# Side-chain swaps in a nanobody against a bacterial methyltransferase

The starting design is a 118-residue nanobody (VHH), modelled against a patch of strands and loops on a class I SAM-dependent methyltransferase from Pseudomonadota.

Target sequence: MPDTEKPENNNAVTTHQEKPPRGVSPVEFTHSSQYWDDRYRQQGHSGAGSYGRLALFKAKILNTLVKQNAIQSVIEFGSGDGNQLSLAEYPQYTGFDVSPTALARCQQRFANDNTKQFLHTSAWQNHQADLTLSLDVIYHLIEDEVFEEYMHRLFSSARRFVAIYASNDEKYNQVKAPHVKHVRHRKFTDWIQKNPPANWVLSKFIPNDYPFNISDMENTSFADFYIFKKIGSI

Starting nanobody: QVQLVESGGGLVQAGGSLRLSCVVSGSDFIILGMGWYRQAPGKQRELVAAIYSNGIIEYVDSVKGRFTISKDNAKKTVYLQMNSLKPEDTADYFCNLQILGDRTGDVWGQGTQVTVSS

Folding the sequences together gives this model.
Amino acid sequence: MPDTEKPENNNAVTTHQEKPPRGVSPVEFTHSSQYWDDRYRQQGHSGAGSYGRLALFKAKILNTLVKQNAIQSVIEFGSGDGNQLSLAEYPQYTGFDVSPTALARCQQRFANDNTKQFLHTSAWQNHQADLTLSLDVIYHLIEDEVFEEYMHRLFSSARRFVAIYASNDEKYNQVKAPHVKHVRHRKFTDWIQKNPPANWVLSKFIPNDYPFNISDMENTSFADFYIFKKIGSI
Amino acid sequence: QVQLVESGGGLVQAGGSLRLSCVVSGSDFIILGMGWYRQAPGKQRELVAAIYSNGIIEYVDSVKGRFTISKDNAKKTVYLQMNSLKPEDTADYFCNLQILGDRTGDVWGQGTQVTVSS
Repeated sequence: MPDTEKPENNNAVTTHQEKPPRGVSPVEFTHSSQYWDDRYRQQGHSGAGSYGRLALFKAKILNTLVKQNAIQSVIEFGSGDGNQLSLAEYPQYTGFDVSPTALARCQQRFANDNTKQFLHTSAWQNHQADLTLSLDVIYHLIEDEVFEEYMHRLFSSARRFVAIYASNDEKYNQVKAPHVKHVRHRKFTDWIQKNPPANWVLSKFIPNDYPFNISDMENTSFADFYIFKKIGSI
Repeated sequence: QVQLVESGGGLVQAGGSLRLSCVVSGSDFIILGMGWYRQAPGKQRELVAAIYSNGIIEYVDSVKGRFTISKDNAKKTVYLQMNSLKPEDTADYFCNLQILGDRTGDVWGQGTQVTVSS
């Protein structure tokens, strides 16, 4: 009988429905999460940016950052299908995602790796790490309220570094592609300058090795690295 | 089109002083930070000192109290005053500029040799 399935009905859908954010309807908020979960079911992966030379570039930068700064813990907001993470050399890692399908894949892919944990975004309880990551996520956050909550969480969860890999120019909104539906490009550095998190500076800009080319969209990227460092009070 | 011109290296006796200078030229970028790195033979390049856009300064532990980084924004120049020099300070010293530019994130000088004789 259905009585044994009550716990299953309380996972991703119940979490969004029980705690809607600031005046945003639960339908709008879950629309973005439903879109991503459906995409993983249909395509089976996080997209071209998480594979091939684009993934290798990101891994090189992040592994170097982690090693050179003796970073001991990493949180990623938007962990995806785990292919990017398979290239990573992190001592401890927690990935947050809105897609139950993506989370299940990561759990299976890394089942024998005690250094990695995967949680739905609704399970975030002020988690902290030396480094927080946003990799190819920001331009998928269409609604201003979703973007702003994401940005606040990204910086408030980081003790030492934030690494953002994203586009930073609204001109890319003029580019249309048949398979890219849920995209809004922002100049997110302007938002940070207007809403500065205390004691953070943009310390390094690293242009990607494969700048966007409309003739080779699958092997090039709009995104670059923006590395923020927490500059403590004395 | 950003250029860095370094000067002030050379040979000095242990206990002596040198002042390195690095002049920044060019346009159409935002300076995120300025600094000095060094590379001794057979070693990796290491940070010596950095000054960030908000004025906070970092030093590697081995130079604290002996080296001072400073800048002159009007002259677009960063300085490294090196006092109480030791033979282990012998290295190529490189000016580094961290920028937000058009497809450019950092710029390196050509380096200036500092040799400290015992």

All structures and binding effects here are computed rather than measured. Numbering runs sequentially along each chain, without an antibody scheme, and residues belong to the nanobody unless marked as the target's.

In CDR1, L32 rests against target L202. In CDR2, Y52 and I56 both lean on target I231, while E58 forms a salt bridge with target K229. In CDR3, L100 sits against target F205, and R103 lies on target P207, hydrogen-bonds to the backbone of target N208 and pairs with target D224. This design is the first running best.

## Step 1: L32F/N54F

Q: What is the predicted binding consequence of L32F/N54F?

A: Decline, and a large one. Beforehand, L32 rests on target L202 and N54 grazes target V201; with two phenylalanines, the nanobody has no reliable placement. The rings may be too bulky, though neither swap is tested alone. The starting design stays.

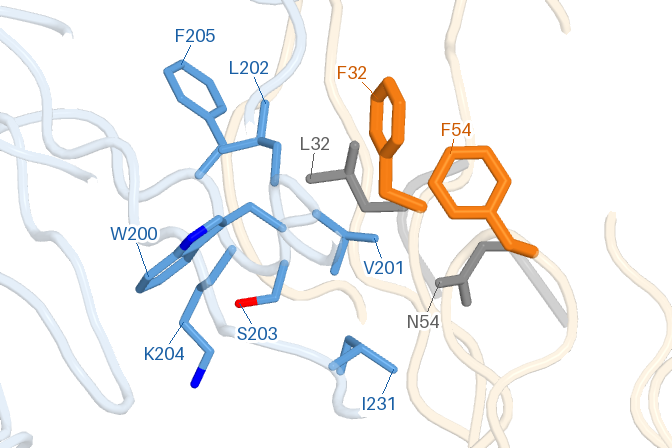
L32F/N54F laid onto the earlier pose near target V201 and L202, with old side chains gray, new ones orange and target residues blue. Dashes in these pictures mark polar contacts in a single prediction; the text follows the consensus of the predictions, so the two can differ.

## Step 2: I99M/T104F

Q: Does I99M/T104F retain less affinity than the running best?

A: Yes, it is predicted to retain far less. Both original CDR3 residues brush target F205, and T104 also brushes target P207. The variant finds no dependable binding position, perhaps because longer or larger side chains disturb the loop, and is dropped.

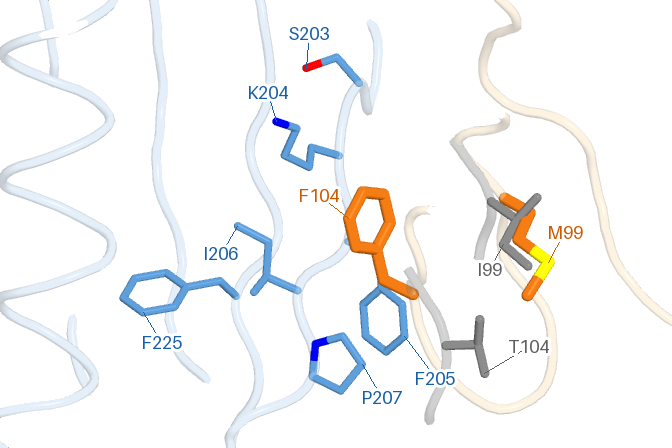
I99M/T104F overlaid on the earlier pose, near target F205 and P207.

## Step 3: Q98Y

Q: Which binds more tightly, the Q98Y variant or the running best?

A: The running best, by a wide predicted margin, so it stays. Q98 in CDR3 lightly touches target S203 and K204, whereas the tyrosine variant cannot be placed with confidence. A rigid ring may not fit where flexible glutamine does.

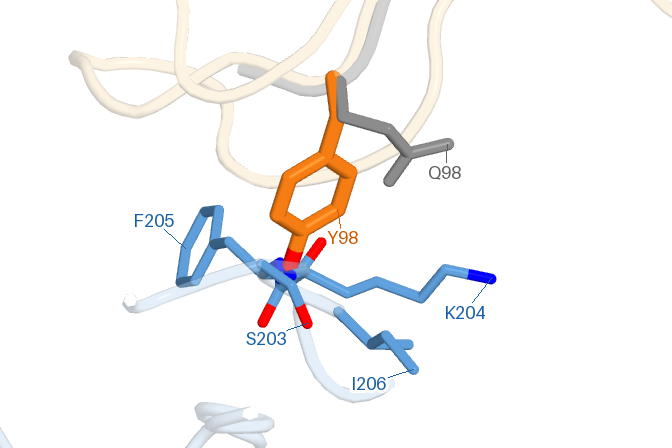
Q98Y superimposed on the earlier pose, beside target S203 and K204.

## Step 4: L32I/D106E

Q: If L32I/D106E were made, would binding suffer?

A: No, predicted binding improves. I32 keeps leucine's contact with target L202 and adds one with target K204. In CDR3, D106 has no steady partner, while the longer E106 just reaches that same lysine. Isoleucine's branching may fit the strand better, and glutamate may bring its charge closer, but their shares cannot be separated. This variant becomes the running best.

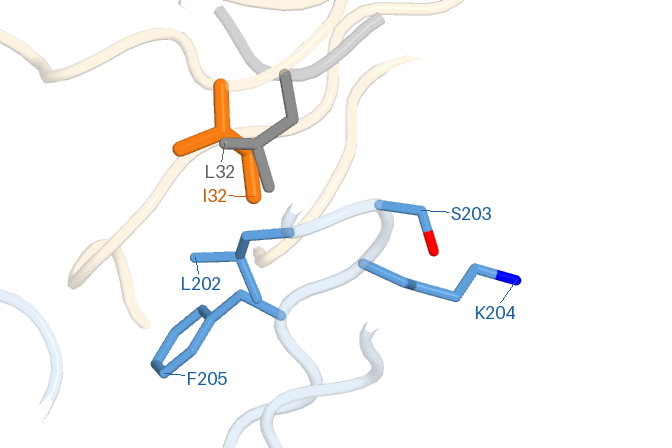
L32I beside target L202 and K204.

## Step 5: Y52F/R103P

Q: Does Y52F/R103P leave affinity intact?

A: No, predicted affinity drops steeply. In the running best, Y52 lies against target V201, S203 and I231, and R103 engages target P207, N208, P211 and D224. The variant yields no trustworthy complex and is discarded. Phenylalanine lacks the hydroxyl, while proline removes a charge and constrains the backbone, so either could be responsible.

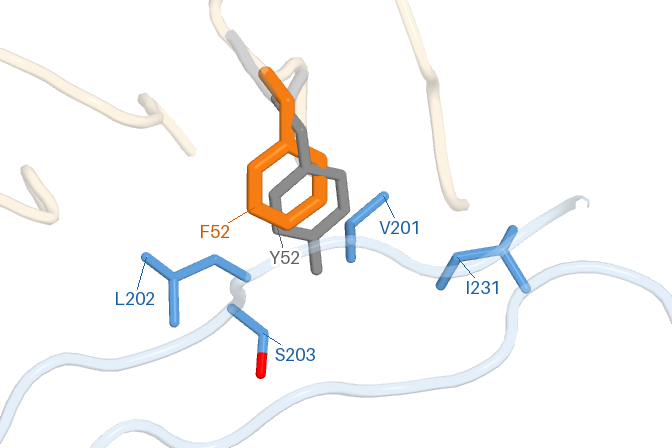
Y52F laid onto the earlier pose, near target V201, S203 and I231.

## Step 6: E58N

Q: What is the predicted effect of E58N on complex formation?

A: It is predicted to be strongly disfavoured. E58 touches target I231 and forms a salt bridge with target K229; with N58, no convincing pose emerges. Asparagine is shorter and neutral, so loss of the charge pair is a likely cause. E58 stays.

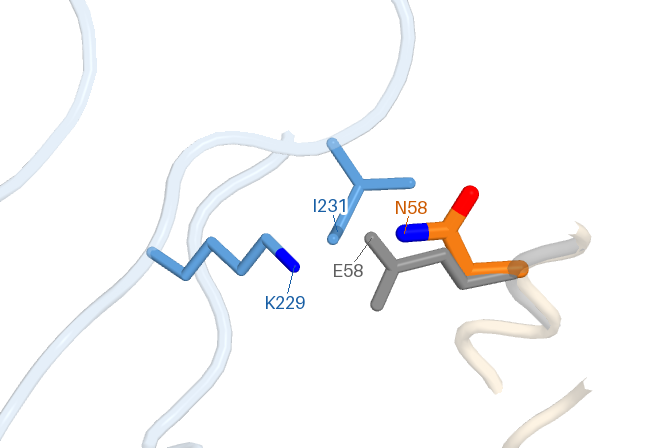
E58N overlaid on the earlier pose, beside target K229 and I231.

## Step 7: E58R/I99V

Q: What verdict describes the modelled effect of E58R/I99V on binding?

A: Decline, and it is severe. The nanobody adopts a different pose, in which R58 hydrogen-bonds to the backbone of target D209 and V99 lacks isoleucine's light touch on target F205. Repulsion between arginine and target K229 could explain the move, although I99V may contribute. Neither swap is kept.

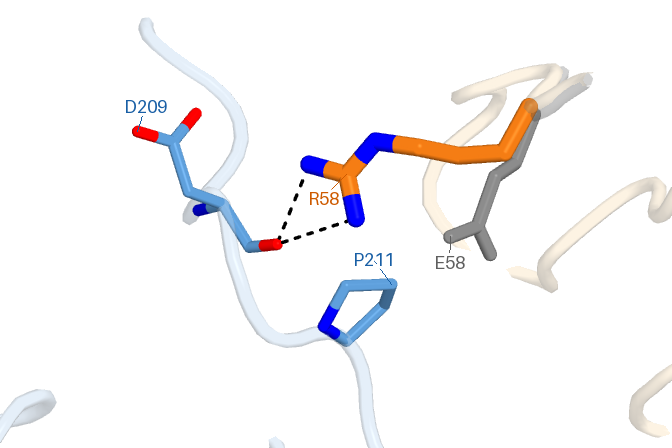
E58R near target D209 and P211, with the old binder laid onto the new pose.

## Step 8: I57T/G105D

Q: Does I57T/G105D hold less affinity than the running best?

A: Yes, much less in the prediction. Position 57 in CDR2 skims target I231 either way. G105 in CDR3 skims target F205 and P207, but D105 reaches only the latter. Elsewhere, Q98 loses its packing against target K204, and R103 against target P207. Replacing glycine may reshape CDR3, though the pair leaves that uncertain. Both swaps are dropped.

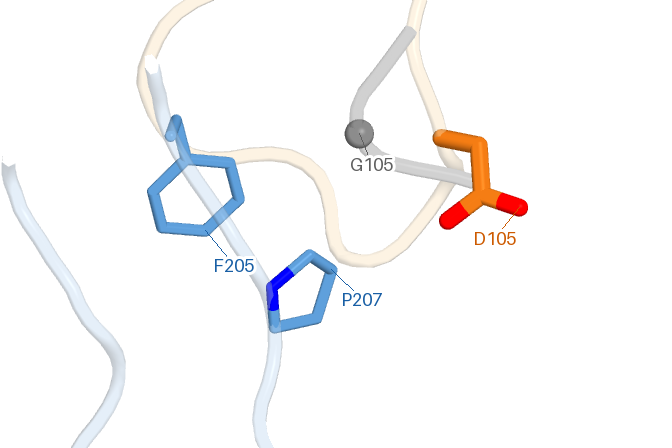
G105D beside target F205 and P207.

## Step 9: Y52I/I56P

Q: Between Y52I/I56P and the running best, which binds more tightly?

A: The running best is predicted to bind far more tightly, and remains. Y52 and I56 together cover target N199, V201, S203 and I231, while the variant has no reliable placement. Losing the ring, restricting CDR2 with proline, or both may undo this largely nonpolar contact.

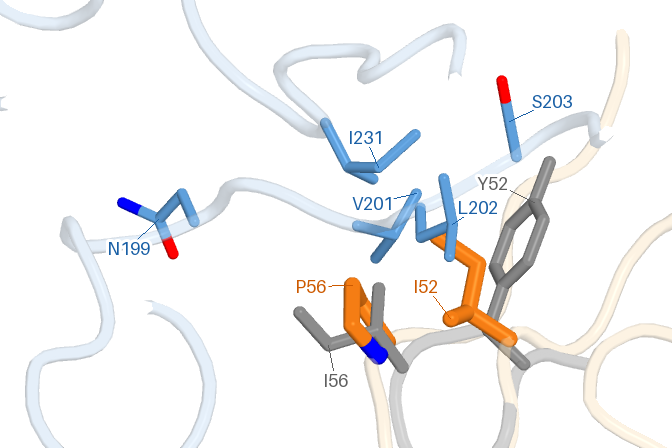
Y52I/I56P superimposed on the earlier pose, near target N199, V201, S203 and I231.

## Step 10: G105E

Q: Would binding suffer with G105E?

A: Yes, it is expected to suffer badly. G105 makes only glancing contact with target F205 and P207, yet glutamate here leaves the pose uncertain. Together with step 8, this suggests that the loop needs glycine's small size or flexibility, or tolerates acid poorly here. G105 stays.

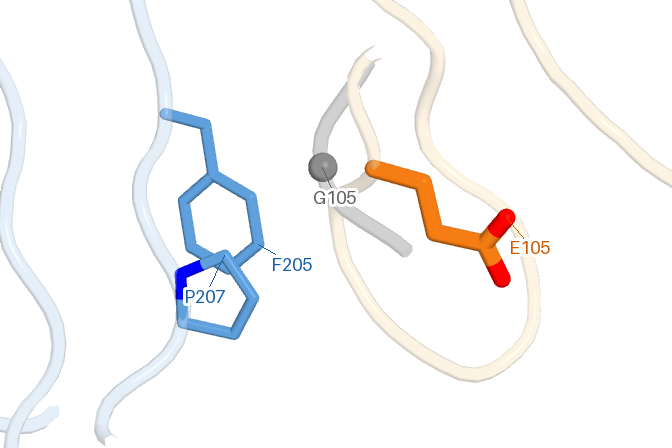
G105E laid onto the earlier pose, near target F205 and P207.

## Step 11: Y52T

Q: Is affinity intact after Y52T?

A: No, computed affinity falls sharply. Tyrosine spans target V201, S203 and I231, and with threonine the nanobody cannot be placed dependably. This lone swap shows that position 52 matters in the model, probably because a short side chain cannot cover the same surface. Y52 is retained.

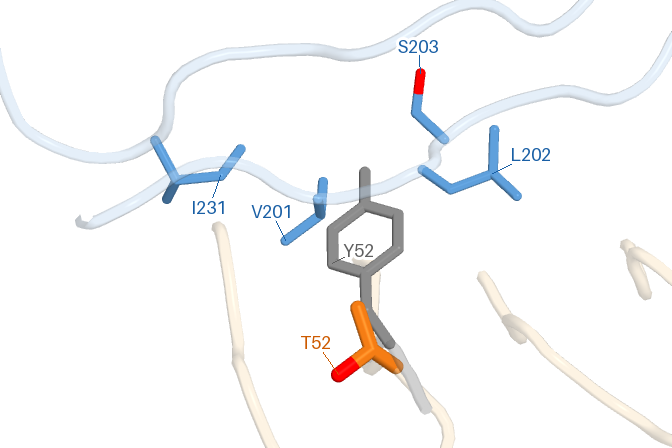
Y52T overlaid on the earlier pose, near target V201, S203 and I231.

## Step 12: D102E/E106D

Q: How is D102E/E106D predicted to affect complex formation?

A: It is predicted to be disfavoured. D102 in CDR3 brushes target F205 and P207, and E106 brushes target K204. Afterwards, E102 forms a salt bridge with target K171, and D106 one with target K204. However, R103 loses its packing on target P207 and its bridge to target D224, which may outweigh the new charge pairs. The running best stands.

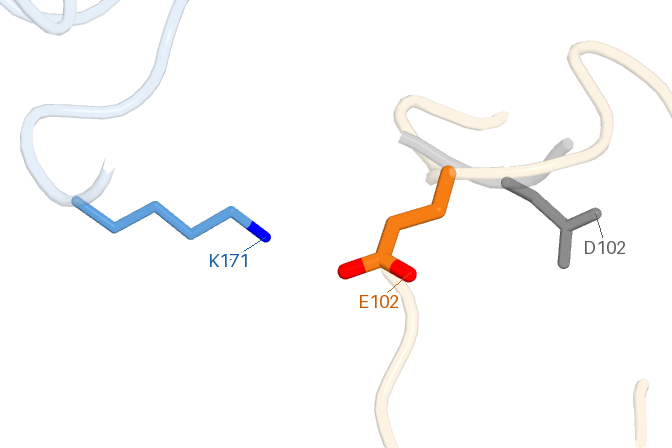
D102E beside target K171.

## Step 13: Y52F/G101S

Q: What is the expected binding consequence of Y52F/G101S?

A: Decline, a steep one. Y52 lies on target V201, S203 and I231, and G101 in CDR3 grazes target F205. The variant gives no credible pose and is set aside. Both variants containing Y52F fare poorly, hinting that the hydroxyl matters, but each carries a second swap.

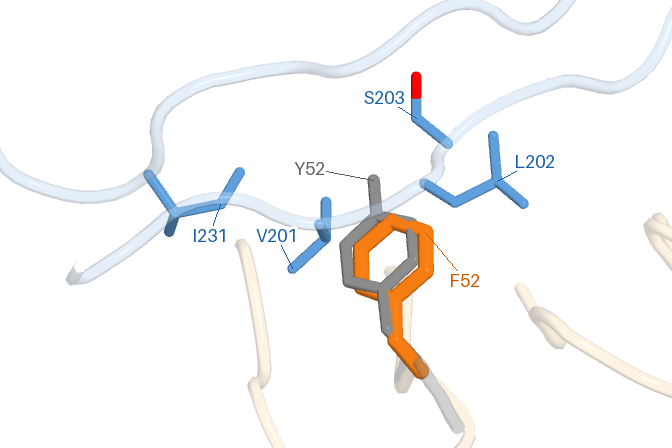
Y52F superimposed on the earlier pose, beside target V201, S203 and I231.

## Step 14: G101S/D102S

Q: Does G101S/D102S retain less affinity than the running best?

A: No, it is predicted to hold more, and becomes the running best. S101 grazes target F205 as glycine does, while S102 keeps only aspartate's light touch on target P207. Q98 loses its packing on target K204, and R103 loses both its packing on target P207 and its hydrogen bond to target N208. These contacts do not explain the gain. Since G101S is acceptable in this pairing, Y52F looks the likelier problem in step 13.

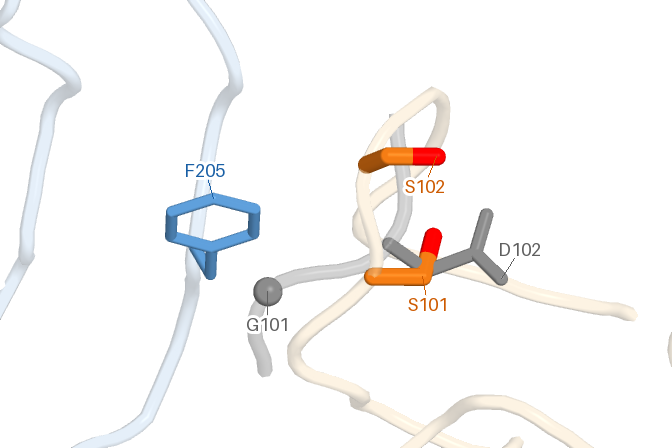
G101S/D102S near target F205.

## Step 15: L100I

Q: Which binds the target more tightly, the L100I variant or the running best?

A: The L100I variant, as modelled, and it is carried forward. L100 presses against target F205 and Y226, while I100 keeps only the first. Meanwhile, Y52 gains a hydrogen bond to target K229. Moving the side chain's branch nearer the backbone may let the nanobody settle in a way that benefits CDR2.

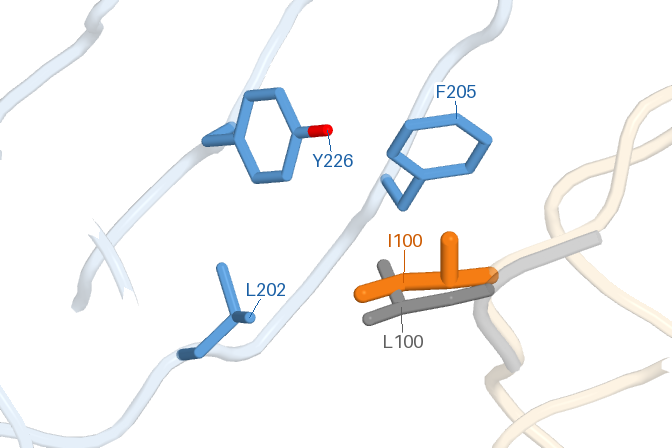
L100I among target L202, F205 and Y226.

## Step 16: S102I

Q: If S102I were made, would binding suffer?

A: No, predicted binding holds about steady. Serine and isoleucine alike only skim target P207, so the added nonpolar bulk apparently finds little to cover. Y52 loses its hydrogen bond to target K229 without a clear net cost. The running best keeps S102.

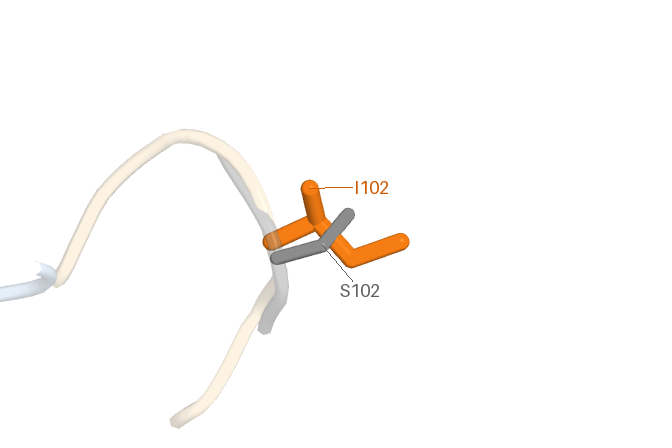
S102I, with no target residue close enough to be drawn.

## Step 17: E58L

Q: Does E58L leave affinity intact?

A: No, predicted affinity drops. L58 still rests on target I231, but glutamate's salt bridge with target K229 disappears, as does the hydrogen bond from Y52 to that lysine. Nonpolar contact seems unable to replace the charge pair, so E58 stays.

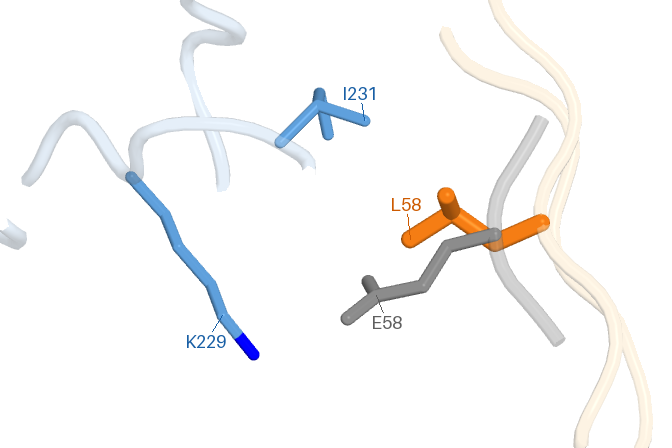
E58L beside target K229 and I231.

## The resulting design

The overall best is the design from step 15, carrying L32I/L100I/G101S/D102S/D106E. It is predicted to bind far better than the start, and its interface is modelled with confidence.

Final nanobody: QVQLVESGGGLVQAGGSLRLSCVVSGSDFIIIGMGWYRQAPGKQRELVAAIYSNGIIEYVDSVKGRFTISKDNAKKTVYLQMNSLKPEDTADYFCNLQIISSRTGEVWGQGTQVTVSS

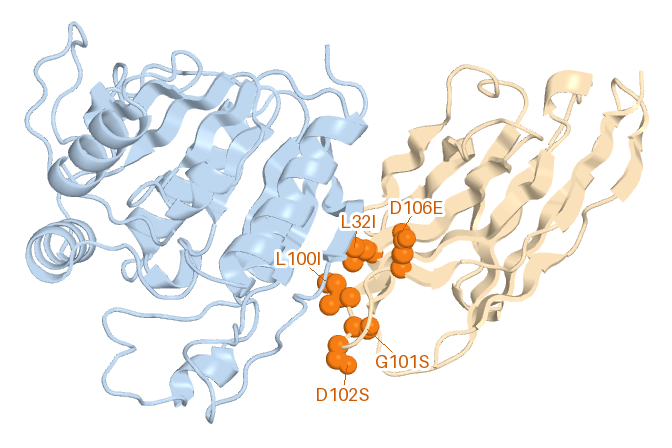
The whole final complex, with the target pale blue, the binder pale orange and side chains that differ from the start as orange spheres.

## What this target wants from a binder

The predictions favour moderately sized nonpolar side chains along the target's strands: I32 on target L202 and K204, I100 on target F205, and I56 across target N199, V201 and I231. Of the retained swaps, only L100I is shown to help on its own.

They also favour specific polar partners. Tyrosine at 52 covers target V201 and S203 and hydrogen-bonds to target K229, while N54 hydrogen-bonds to the backbone of target W200. Two glutamates meet two lysines, E58 with target K229 and E106 with target K204. The case is strongest for Y52 and E58, since every variant replacing either fares worse. Position 102 is more forgiving, accepting serine or isoleucine about equally.

The predictions argue against a neutral or positive residue at 58, an acid in place of G105, and tyrosine at 98. Added phenylalanines and prolines in the binding loops also fare poorly, though only in paired swaps. A new salt bridge is no guarantee of better predicted binding when existing contacts are lost along with it.